Engineer: Which part of the target does the binder cover? The target is elongation factor P from an alphaproteobacterium, a protein that helps ribosomes through proline-rich stretches, and the binder is a nanobody. Here are the two chains, numbered sequentially from the first residue shown.

Target: MSTLPIGTYTCELPGDAGGAPGKLVPEYEFRIVNSSSYKAGGIRGSYLFVGDRVTMTGGKHKGLKLHRISSNFLRQVKDDGRDGEMRCVLSAHN

Starting binder: QVQLVESGGGLVQAGGSLRLSCAASGFTLSVWRMEWYRQAPGKEREGLAYIYSSGHGTRYADSVKGRFTISRDNAKNTVYLQMNSLKPEDTAVYYCNVQRTISEDSYESYWGQGTQVTVSA

Modelled complex:
């Protein structure tokens, strides 16, 4: 069973046209704690990582689907199965 | 008390280089996203670059890509902006900013006081 790197993942949307920084989306931040668990909002949940797809199977973000683009970069998957605008980046090794 | 202090600004001729520093005190930058902005007189503030504590997710504004490089030294609690191939249009006050998520629906952000960069023809 594959694991995501342990640490905090900070999520952001594209910024204003004139600025480089993406806009933080604090409500989606999560921390991977081991091969099957994450924490968000003080609540421990479960996740499944198969191939390049991640599904939050419990916890605050239950139902959230992510597409692993690289070891430190995930993109939200929309209900139609396509990648959305929100990205979540491994922001801290903790 | 939380404080960010920029330094390294000054007067430089076009084509020259400067390295700006932003040193944090009163807190540790280990979970903060660090950002550089600039504002020229009469213009809107422009976001230039940012970097997470992991070193991932770095992006640059098109106006500075290839010329400016953001970096961080977590041990020194400091972020840097290396500015090369400077042009008169880079003349501005440069600010550092840091952000982190506090809770599910909030974040905190702090700004430095800024450092002047003047690029002469």
């Amino acid at each position: 069973m594959s694991t995501l790197p342990i640490g905090t993942y900070t999520c952001e949307l594209p910024g204003d046209a004139g600025g480089a920084p993406g806009k933080l989306v604090p409500e989606y931040e999560f921390r991977i704690v081991n091969s099957s668990s994450y924490k968000a909002g003080g609540i421990r949940g479960s996740y499944l990582f198969v191939g390049d797809r991640v599904t939050m199977t419990g916890g605050k973000h239950k139902g959230l689907k992510l597409h692993r683009i690289s070891s430190n970069f995930l993109r939200q998957v929309k209900d139609d199965g396509r990648d959305g605008e929100m990205r979540c980046v491994l922001s801290a090794h903790n | 008390q939380v404080q960010l202090v920029e330094s390294g600004g000054g007067l430089v001729q076009a084509g020259g280089s400067l390295r700006l520093s932003c040193a944090a005190s009163g807190f540790t930058l280990s979970v903060w996203r660090m950002e550089w902005y600039r504002q020229a007189p009469g213009k809107e503030r422009e976001g230039l670059a940012y970097i997470y504590s992991s070193g991932h997710g770095t992006r640059y504004a098109d106006s500075v890509k290839g010329r400016f490089t953001i970096s961080r030294d977590n041990a020194k609690n400091t972020v840097y902006l290396q500015m090369n191939s400077l042009k008169p249009e880079d003349t501005a006050v440069y600010y550092c900013n840091v952000q982190r998520t506090i809770s599910e629906d909030s974040y905190e952000s702090y700004w430095g006081q800024g450092t002047q960069v003047t690029v002469s023809a």

Analyst: It covers a mixed surface of strands and loops. The target's Thr8, Thr10 and Glu12 lie on one strand and Arg87 to Ala92 on another, beside a loop running from Gly18 to Leu24. Pro26, Glu27, Glu29 and Lys60 form a further edge. The poses and the binding outcomes discussed here all come from a structure prediction model, not from experiments.

Engineer: What holds the starting binder there?

Analyst: In the model, binder Arg33 in CDR1 forms a salt bridge with target Glu12. CDR2 supplies Tyr50, Tyr52, Ser53 and Ser54, which run along the strands, while CDR3 reaches the Pro26 edge through Thr101, Glu104 and Tyr107.

Engineer: The first round pairs V31H with Y50Q. Binder Val31, in CDR1, sits only loosely near target Ala92 and Asn94. Tyr50, in CDR2, hydrogen-bonds to Glu12 and Arg87 and lies against Ala20 and Pro21. What happens?

Analyst: Predicted binding is strongly reduced, so the parent sequence stays as it is. The model finds no reliable placement for the variant, which leaves no new contacts to interpret, and the pair doesn't show which mutation matters.

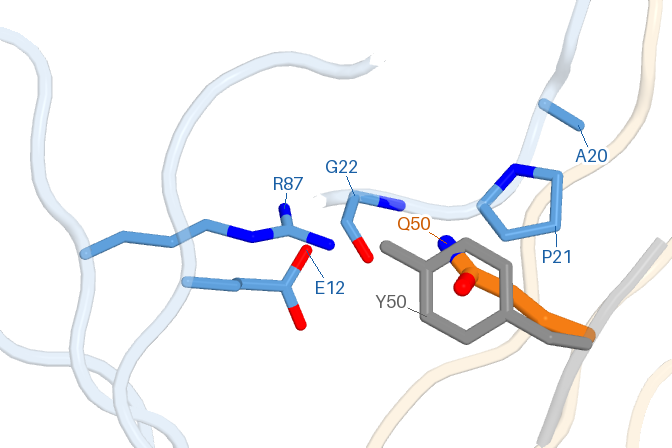
Y50Q laid onto the earlier design's pose, with the old side chain gray, the new one orange and target residues Glu12, Ala20, Pro21, Gly22 and Arg87 blue. Each close-up shows one of several predicted models, with close polar atoms joined by dashes; a bond that most other predictions lack is treated as absent in the text.

Engineer: Next is T101R/Y107W, both in CDR3. Thr101 touches target Pro26 and hydrogen-bonds to Glu29; Tyr107 rests on Leu24.

Analyst: This pair is predicted to boost binding, and it becomes the parent sequence. Arg101 now forms a salt bridge with Glu29, and Trp107 spans Thr10, Leu24 and Pro26. A positive charge facing a negative one, plus a larger aromatic surface, plausibly explains the gain, though the two shares can't be separated. Some backbone hydrogen bonds at binder Ser53 and Glu104 are lost along the way.

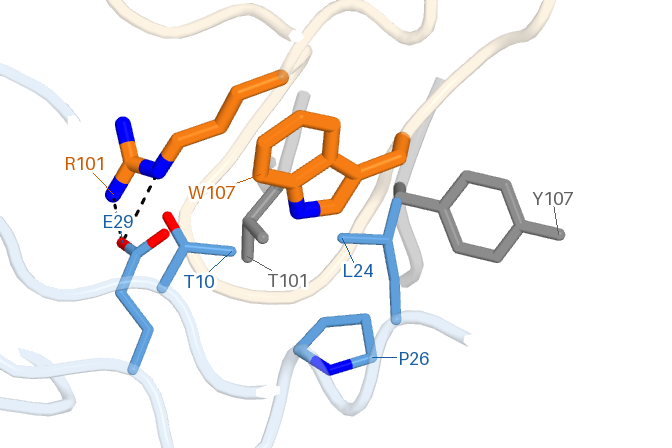
Y107W and T101R, shown with target residues Thr10, Leu24, Pro26 and Glu29.

Engineer: Now G47P/S54P. Gly47, in the framework, shares a backbone hydrogen bond with target Ala20. Ser54, in CDR2, hydrogen-bonds to the backbone of Leu90 and Ser91 and touches His93.

Analyst: The double mutation is expected to reduce affinity sharply, and the parent sequence is kept. Again the model settles on no dependable pose. Proline is rigid and has less capacity for backbone hydrogen bonding, which may disturb either site.

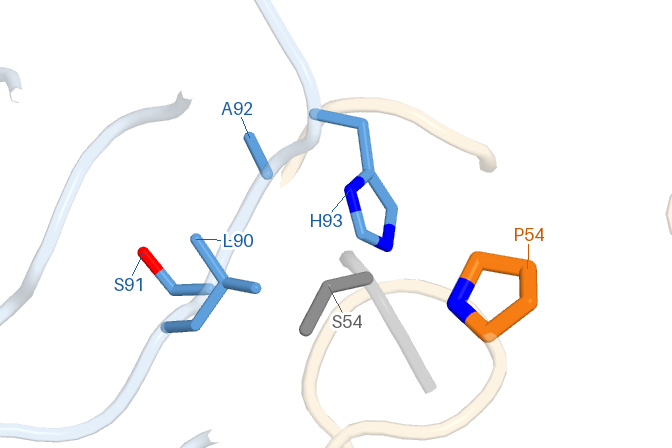
S54P, shown with target residues Leu90, Ser91, Ala92 and His93.

Engineer: What about D105N alone? Asp105 is in CDR3, with only a slight contact to target Pro26.

Analyst: Predicted binding is much reduced, and the parent sequence doesn't change. The variant has no trustworthy pose. The mutation removes a negative charge, but the old contact is too slight to explain so large a drop.

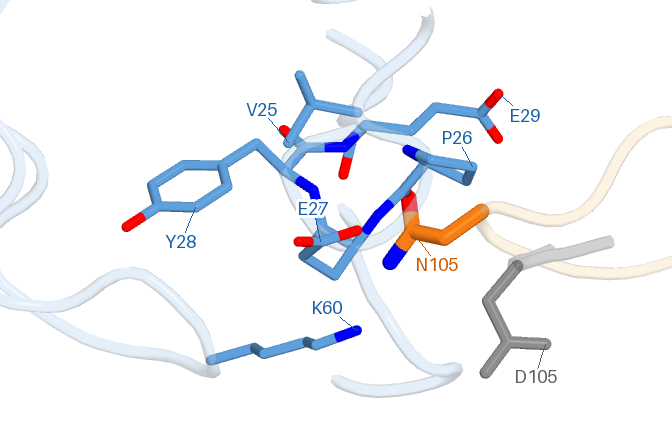
D105N laid onto the earlier design's pose, shown with target residues Val25, Pro26, Glu27, Tyr28, Glu29 and Lys60.

Engineer: And V31H/D105N? In the current parent sequence Val31 lies against target Thr8, while Asp105 is still just near Pro26.

Analyst: The pair is predicted to diminish binding severely, so it is dropped. The nanobody lands in a different pose, with His31 loosely near Ala17 and Asn105 against Glu85. Those contacts describe the new placement; they don't reveal why the old one is lost.

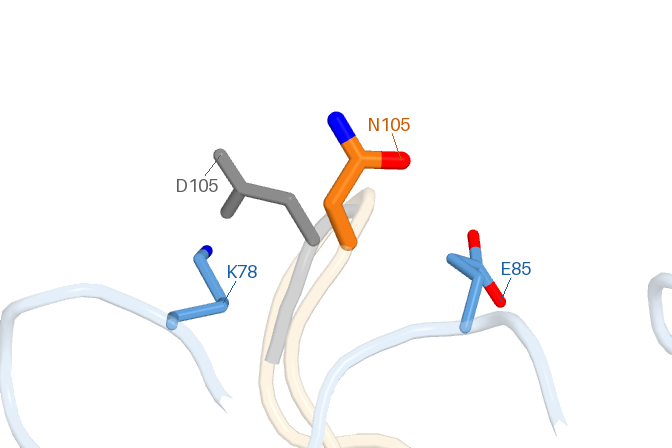
D105N, with the old binder laid onto the new pose and target residues Lys78 and Glu85 drawn.

Engineer: The following round combines V31H/Y50Q/D105N. Val31 touches Thr8, Tyr50 bonds to Glu12 and Arg87 and lies against Ala20 and Pro21, and Asp105 sits near Pro26.

Analyst: Affinity is expected to fall heavily, and the parent sequence remains. The pose moves elsewhere again: Gln50 meets Phe73 and Arg87, Asn105 meets Lys78, and His31 is only near Ala17. Gln50 no longer reaches Glu12, but with three mutations together, none can be singled out.

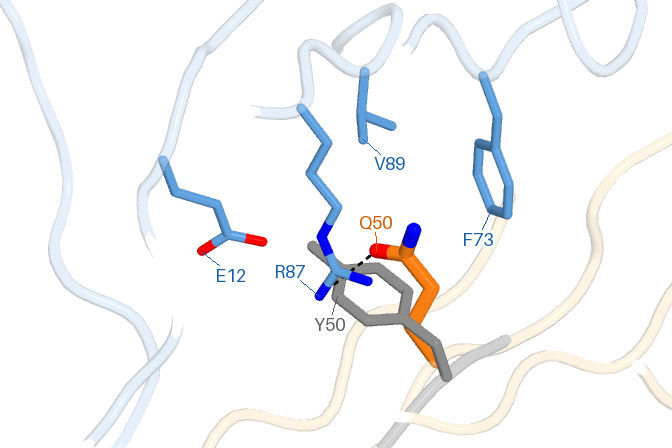
Y50Q, with the old binder laid onto the new pose and target residues Glu12, Phe73, Arg87 and Val89 drawn.

Engineer: Consider L29N/D105N/S106T. Leu29, in CDR1, and Ser106, in CDR3, have no steady contact with the target; Asp105 has its slight one with Pro26.

Analyst: Predicted binding is improved, and the triple mutation is carried forward. Asn105 now hydrogen-bonds to the backbone of target Glu27, and the unchanged Val31 gains contact with Ala92. Losing a negative charge near Glu27 could help, but Asn29 and Thr106 still touch nothing steadily, so the contacts don't settle where the gain comes from.

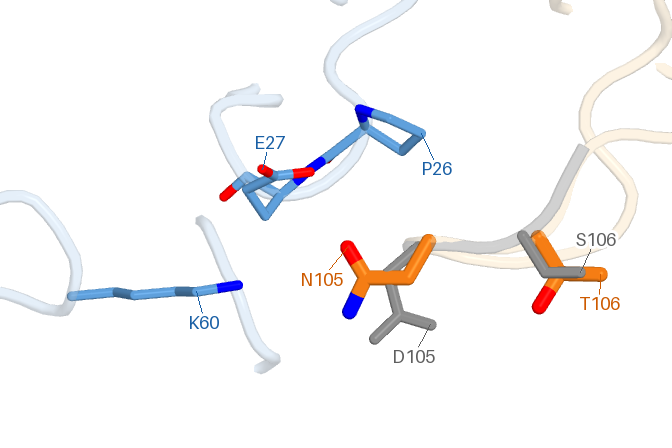
D105N and S106T, shown with target residues Pro26, Glu27 and Lys60.

Engineer: How does S54M do on its own? Ser54 hydrogen-bonds to the backbone of Leu90 and Ser91 and touches Ser91 and His93.

Analyst: It is predicted to weaken binding greatly, so Ser54 stays. Met54 actually touches more residues, Leu90 through His93, but the hydrogen bonds are gone. Its nonpolar side chain can't replace serine's polar contact, which is the likely problem. Val31 also loses Thr8.

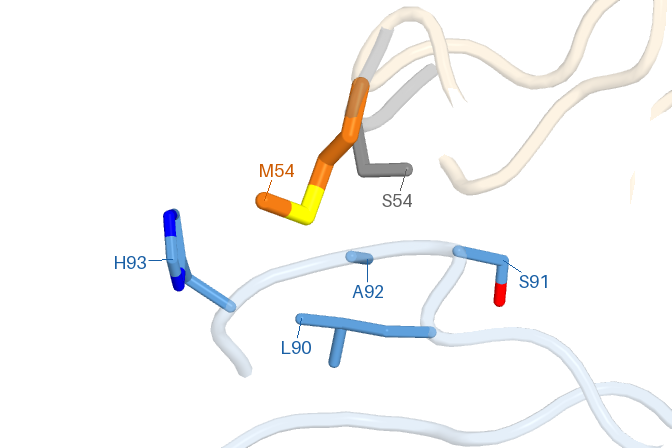
S54M, shown with target residues Leu90, Ser91, Ala92 and His93.

Engineer: Then Y50I/S54G. Tyr50 still bonds to Glu12 and Arg87, and Ser54 still bonds to the backbone of Leu90 and Ser91.

Analyst: A large loss of affinity is expected, and the parent sequence holds. The pose shifts, neither new residue keeps a steady contact, and binder Glu104 loses its salt bridge with Lys60. Both replacements give up polar side chains, a plausible cause, though the two effects are mixed.

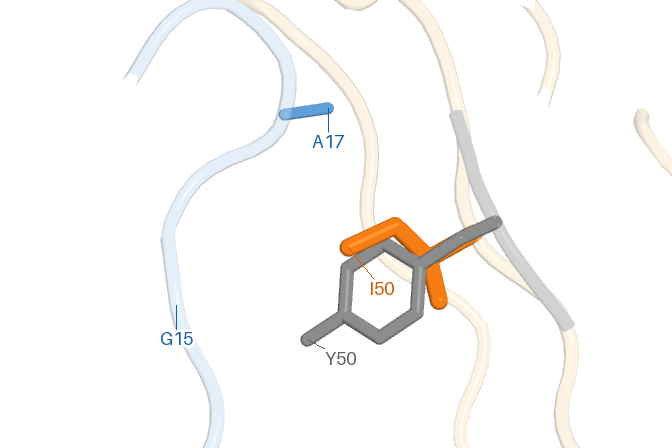
Y50I, with the old binder laid onto the new pose and target residues Gly15 and Ala17 drawn.

Engineer: Y50L/S54N changes the same two positions, with the same starting contacts. Does it fare differently?

Analyst: Here too predicted binding is strongly reduced, and nothing is carried forward. In a different pose, Leu50 rests on Arg87 and Asn54 on Gly19. Leucine can't hydrogen-bond to Glu12 through its side chain, which may contribute. Asn54 is polar, yet its separate effect is unknown.

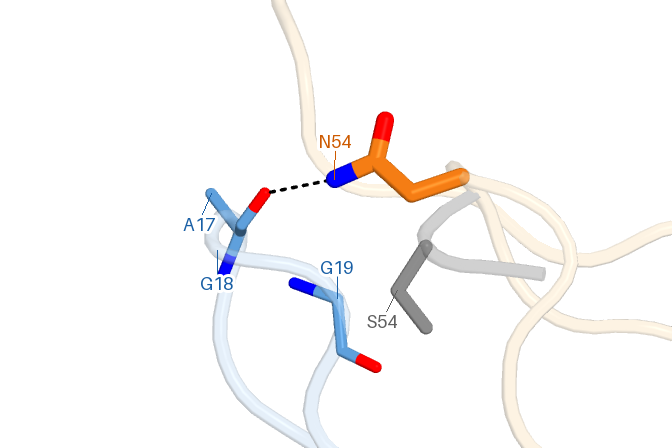
S54N, with the old binder laid onto the new pose and target residues Ala17, Gly18 and Gly19 drawn.

Engineer: N105D reverses one mutation of the current parent sequence. Asn105 hydrogen-bonds to the backbone of Glu27. What does the reversal do?

Analyst: Predicted binding is essentially unchanged, so the parent sequence keeps Asn105. Asp105 goes back to a slight contact with Pro26. The hydrogen bond to Glu27 therefore seems to add little, and the earlier triple mutation's gain probably depends on L29N, S106T or both.

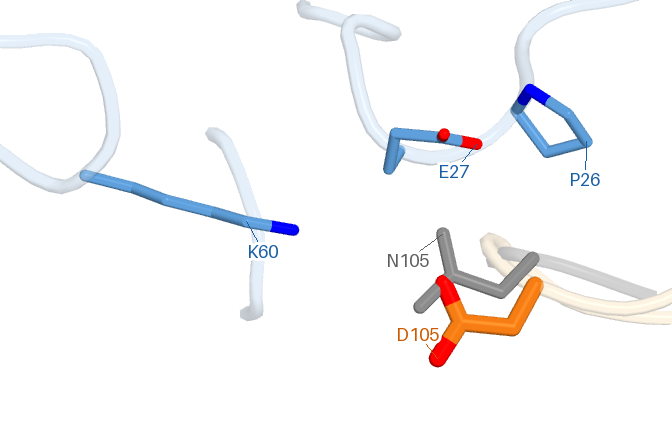
N105D, shown with target residues Pro26, Glu27 and Lys60.

Engineer: R101T/N105D/W107Y goes further. Arg101 pairs with Glu29, Asn105 bonds to the backbone of Glu27, and Trp107 covers Thr10, Leu24 and Pro26.

Analyst: The triple mutation is predicted to diminish binding by a wide margin, and it is set aside. Thr101 has only faint contacts, Asp105 sits close to the like-charged Glu27, and Tyr107 keeps Leu24 alone. Since N105D by itself makes no difference, the loss more likely reflects the missing charge pair, the smaller aromatic ring, or both.

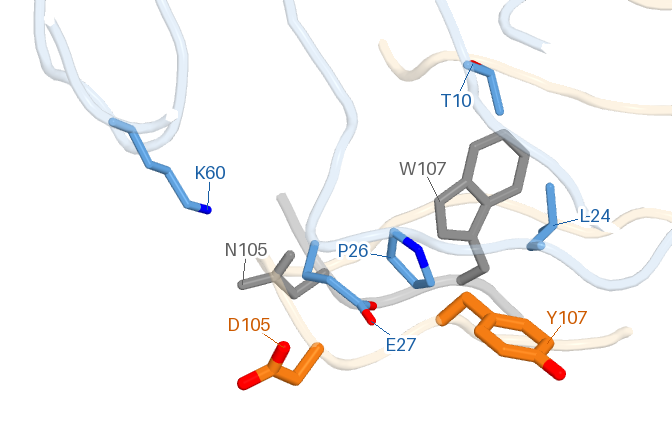
W107Y and N105D, shown with target residues Thr10, Leu24, Pro26, Glu27 and Lys60.

Engineer: Turn to Y52N, in CDR2. Tyr52 lies across target Thr10, Val89 and Ser91 and hydrogen-bonds to Glu12.

Analyst: Affinity is expected to drop steeply, so Tyr52 remains. The nanobody adopts another pose, where Asn52 hydrogen-bonds to the backbone of Ala20. Asparagine is polar but lacks the broad aromatic face that covers the strands, a likely reason for the loss.

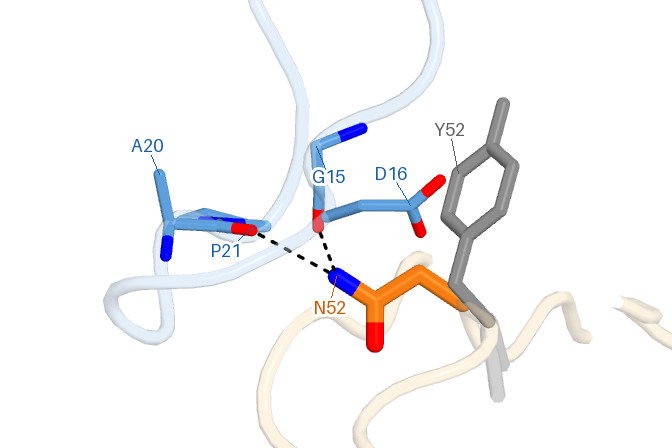
Y52N, with the old binder laid onto the new pose and target residues Gly15, Asp16, Ala20 and Pro21 drawn.

Engineer: Y50P isolates position 50. Tyr50 has its hydrogen bonds to Glu12 and Arg87 and its contacts with Ala20 and Pro21.

Analyst: Predicted binding is reduced by a large amount, and the parent sequence stands. Pro50 makes no steady contact and the pose shifts. Arg33 loses its bond to the backbone of Gly22, and Glu104 loses Lys60. Proline's side chain can't hydrogen-bond to Glu12, which probably matters.

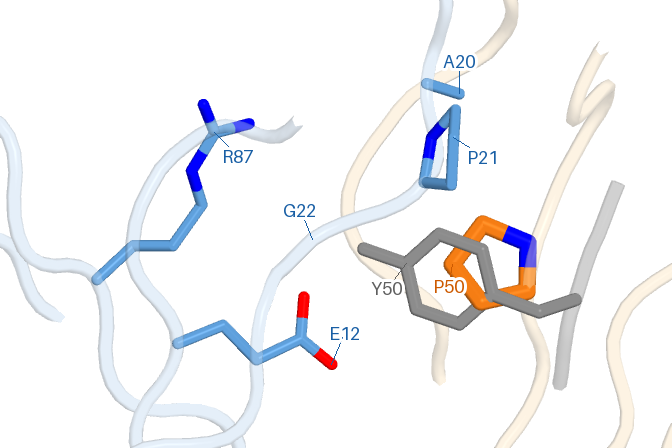
Y50P, shown with target residues Glu12, Ala20, Pro21, Gly22 and Arg87.

Engineer: And Y50Q alone, at the same position and with the same old contacts?

Analyst: This one is predicted to enhance affinity, and it becomes the parent sequence. Gln50 keeps a hydrogen bond to Glu12 and contact with Pro21, adds a bond to the backbone of Gly22, and gives up Arg87. A polar side chain without the bulky ring seems to suit this spot. Nearby, binder Arg59 also gains a hydrogen bond to the backbone of Gly19.

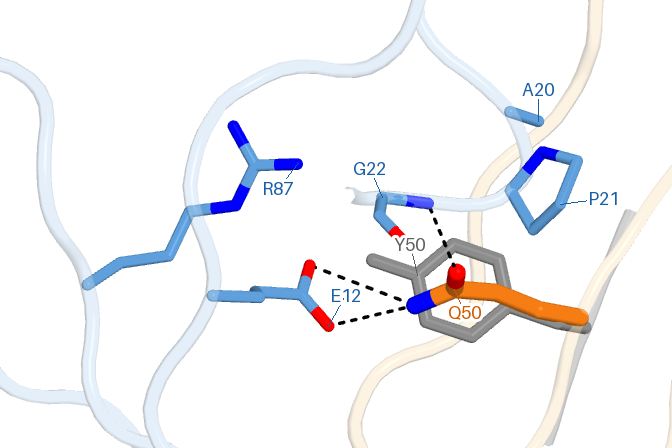
Y50Q, shown with target residues Glu12, Ala20, Pro21, Gly22 and Arg87.

Engineer: Next, L48I/S53Q. Leu48, in the framework, has a slight contact with Ala20; Ser53, in CDR2, hydrogen-bonds to the backbone of Ser91.

Analyst: Predicted binding stays about level, so the parent sequence is retained. Ile48 behaves like leucine, a similar nonpolar residue. Gln53 loses the hydrogen bond and sits loosely by Ser91 and Ala92, but Arg59 gains a salt bridge with Glu12, which may compensate.

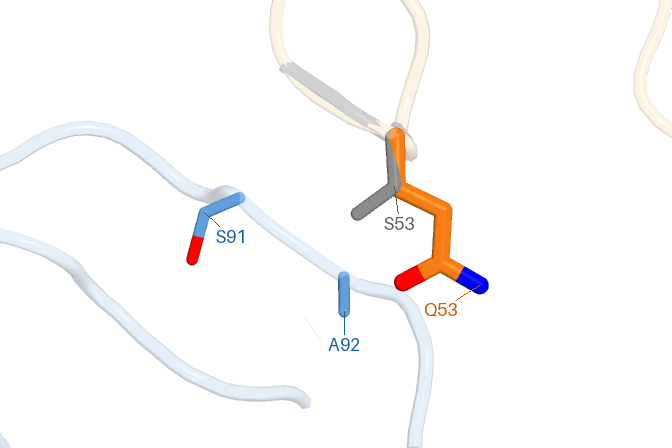
S53Q, shown with target residues Ser91 and Ala92.

Engineer: Y52S/E104S alters two loops. Tyr52 covers Thr10, Val89 and Ser91 and bonds to Glu12. Glu104, in CDR3, pairs with Lys60 and hydrogen-bonds to the backbone of Gly41, though it also sits near the like-charged Glu29.

Analyst: Binding is predicted to suffer badly, and the parent sequence is unchanged. In a different pose, Ser52 and Ser104 make only weak contacts. Serine supplies neither an aromatic surface nor a charge, so both losses may count.

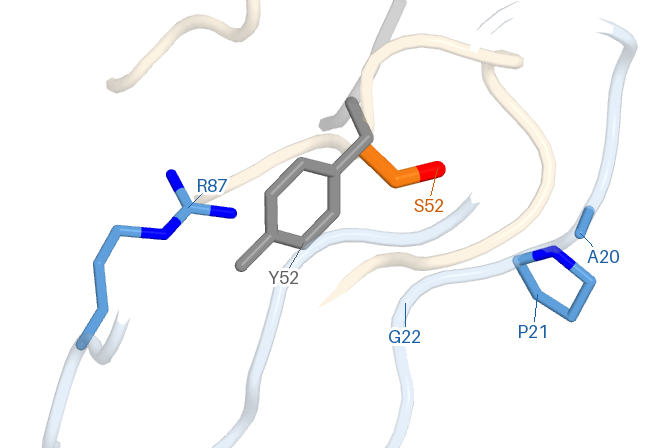
Y52S, with the old binder laid onto the new pose and target residues Ala20, Pro21, Gly22 and Arg87 drawn.

Engineer: What does S53Q/E104D do? Ser53 bonds to the backbone of Ser91; Glu104 has the contacts just described.

Analyst: No real change in affinity is expected, and the parent sequence stays. Asp104 remains near Glu29 but loses Lys60 and Gly41, while Gln53 sits loosely by Ser91 and Ala92. Arg59 again pairs with Glu12, possibly offsetting those losses.

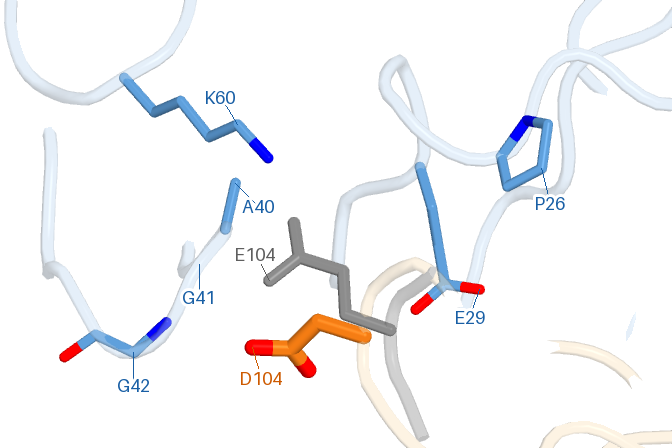
E104D, shown with target residues Pro26, Glu29, Ala40, Gly41, Gly42 and Lys60.

Engineer: So which sequence comes out best?

Analyst: The one produced by Y50Q, which also carries L29N, T101R, D105N, S106T and Y107W. Its predicted binding is far better than the starting binder's.

Final binder: QVQLVESGGGLVQAGGSLRLSCAASGFTNSVWRMEWYRQAPGKEREGLAQIYSSGHGTRYADSVKGRFTISRDNAKNTVYLQMNSLKPEDTAVYYCNVQRRISENTWESYWGQGTQVTVSA

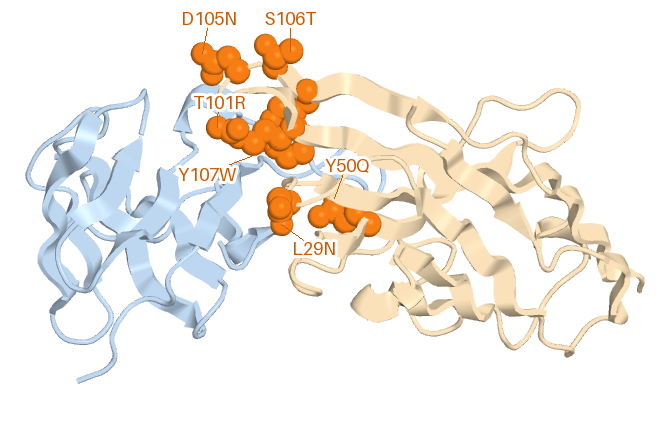
The whole final complex, with the target pale blue, the binder pale orange and the side chains that differ from the start as orange spheres.

Engineer: What does this target want from a binder?

Analyst: The predictions favor a polar, hydrogen-bonding side chain at position 50, facing Glu12. Glutamine does better than tyrosine there, while proline fails alone and isoleucine and leucine fail in pairs. Position 52 favors a broad aromatic such as tyrosine across Thr10, Val89 and Ser91; asparagine fails alone. Position 54 favors serine, bonded to the backbone of Leu90 and Ser91: methionine fails alone, and every other replacement fails within a pair.

In CDR3, the predictions favor arginine at 101 facing Glu29 together with tryptophan at 107 over Thr10, Leu24 and Pro26, although their shares stay unseparated. Position 53 tolerates glutamine in both pairs tried. Position 104 appears to accept aspartate as well as glutamate, while serine there is tested only beside the loss of Tyr52. Position 105 depends on context: asparagine is harmful alone in an earlier parent sequence, yet interchangeable with aspartate once L29N and S106T are present.

Arg33, paired with Glu12, looks central but is never varied. What the predictions advise against is nonpolar replacements at 50, loss of the aromatic at 52, and disturbing Ser54. V31H also deserves caution, since it appears only in losing combinations and is never tested alone.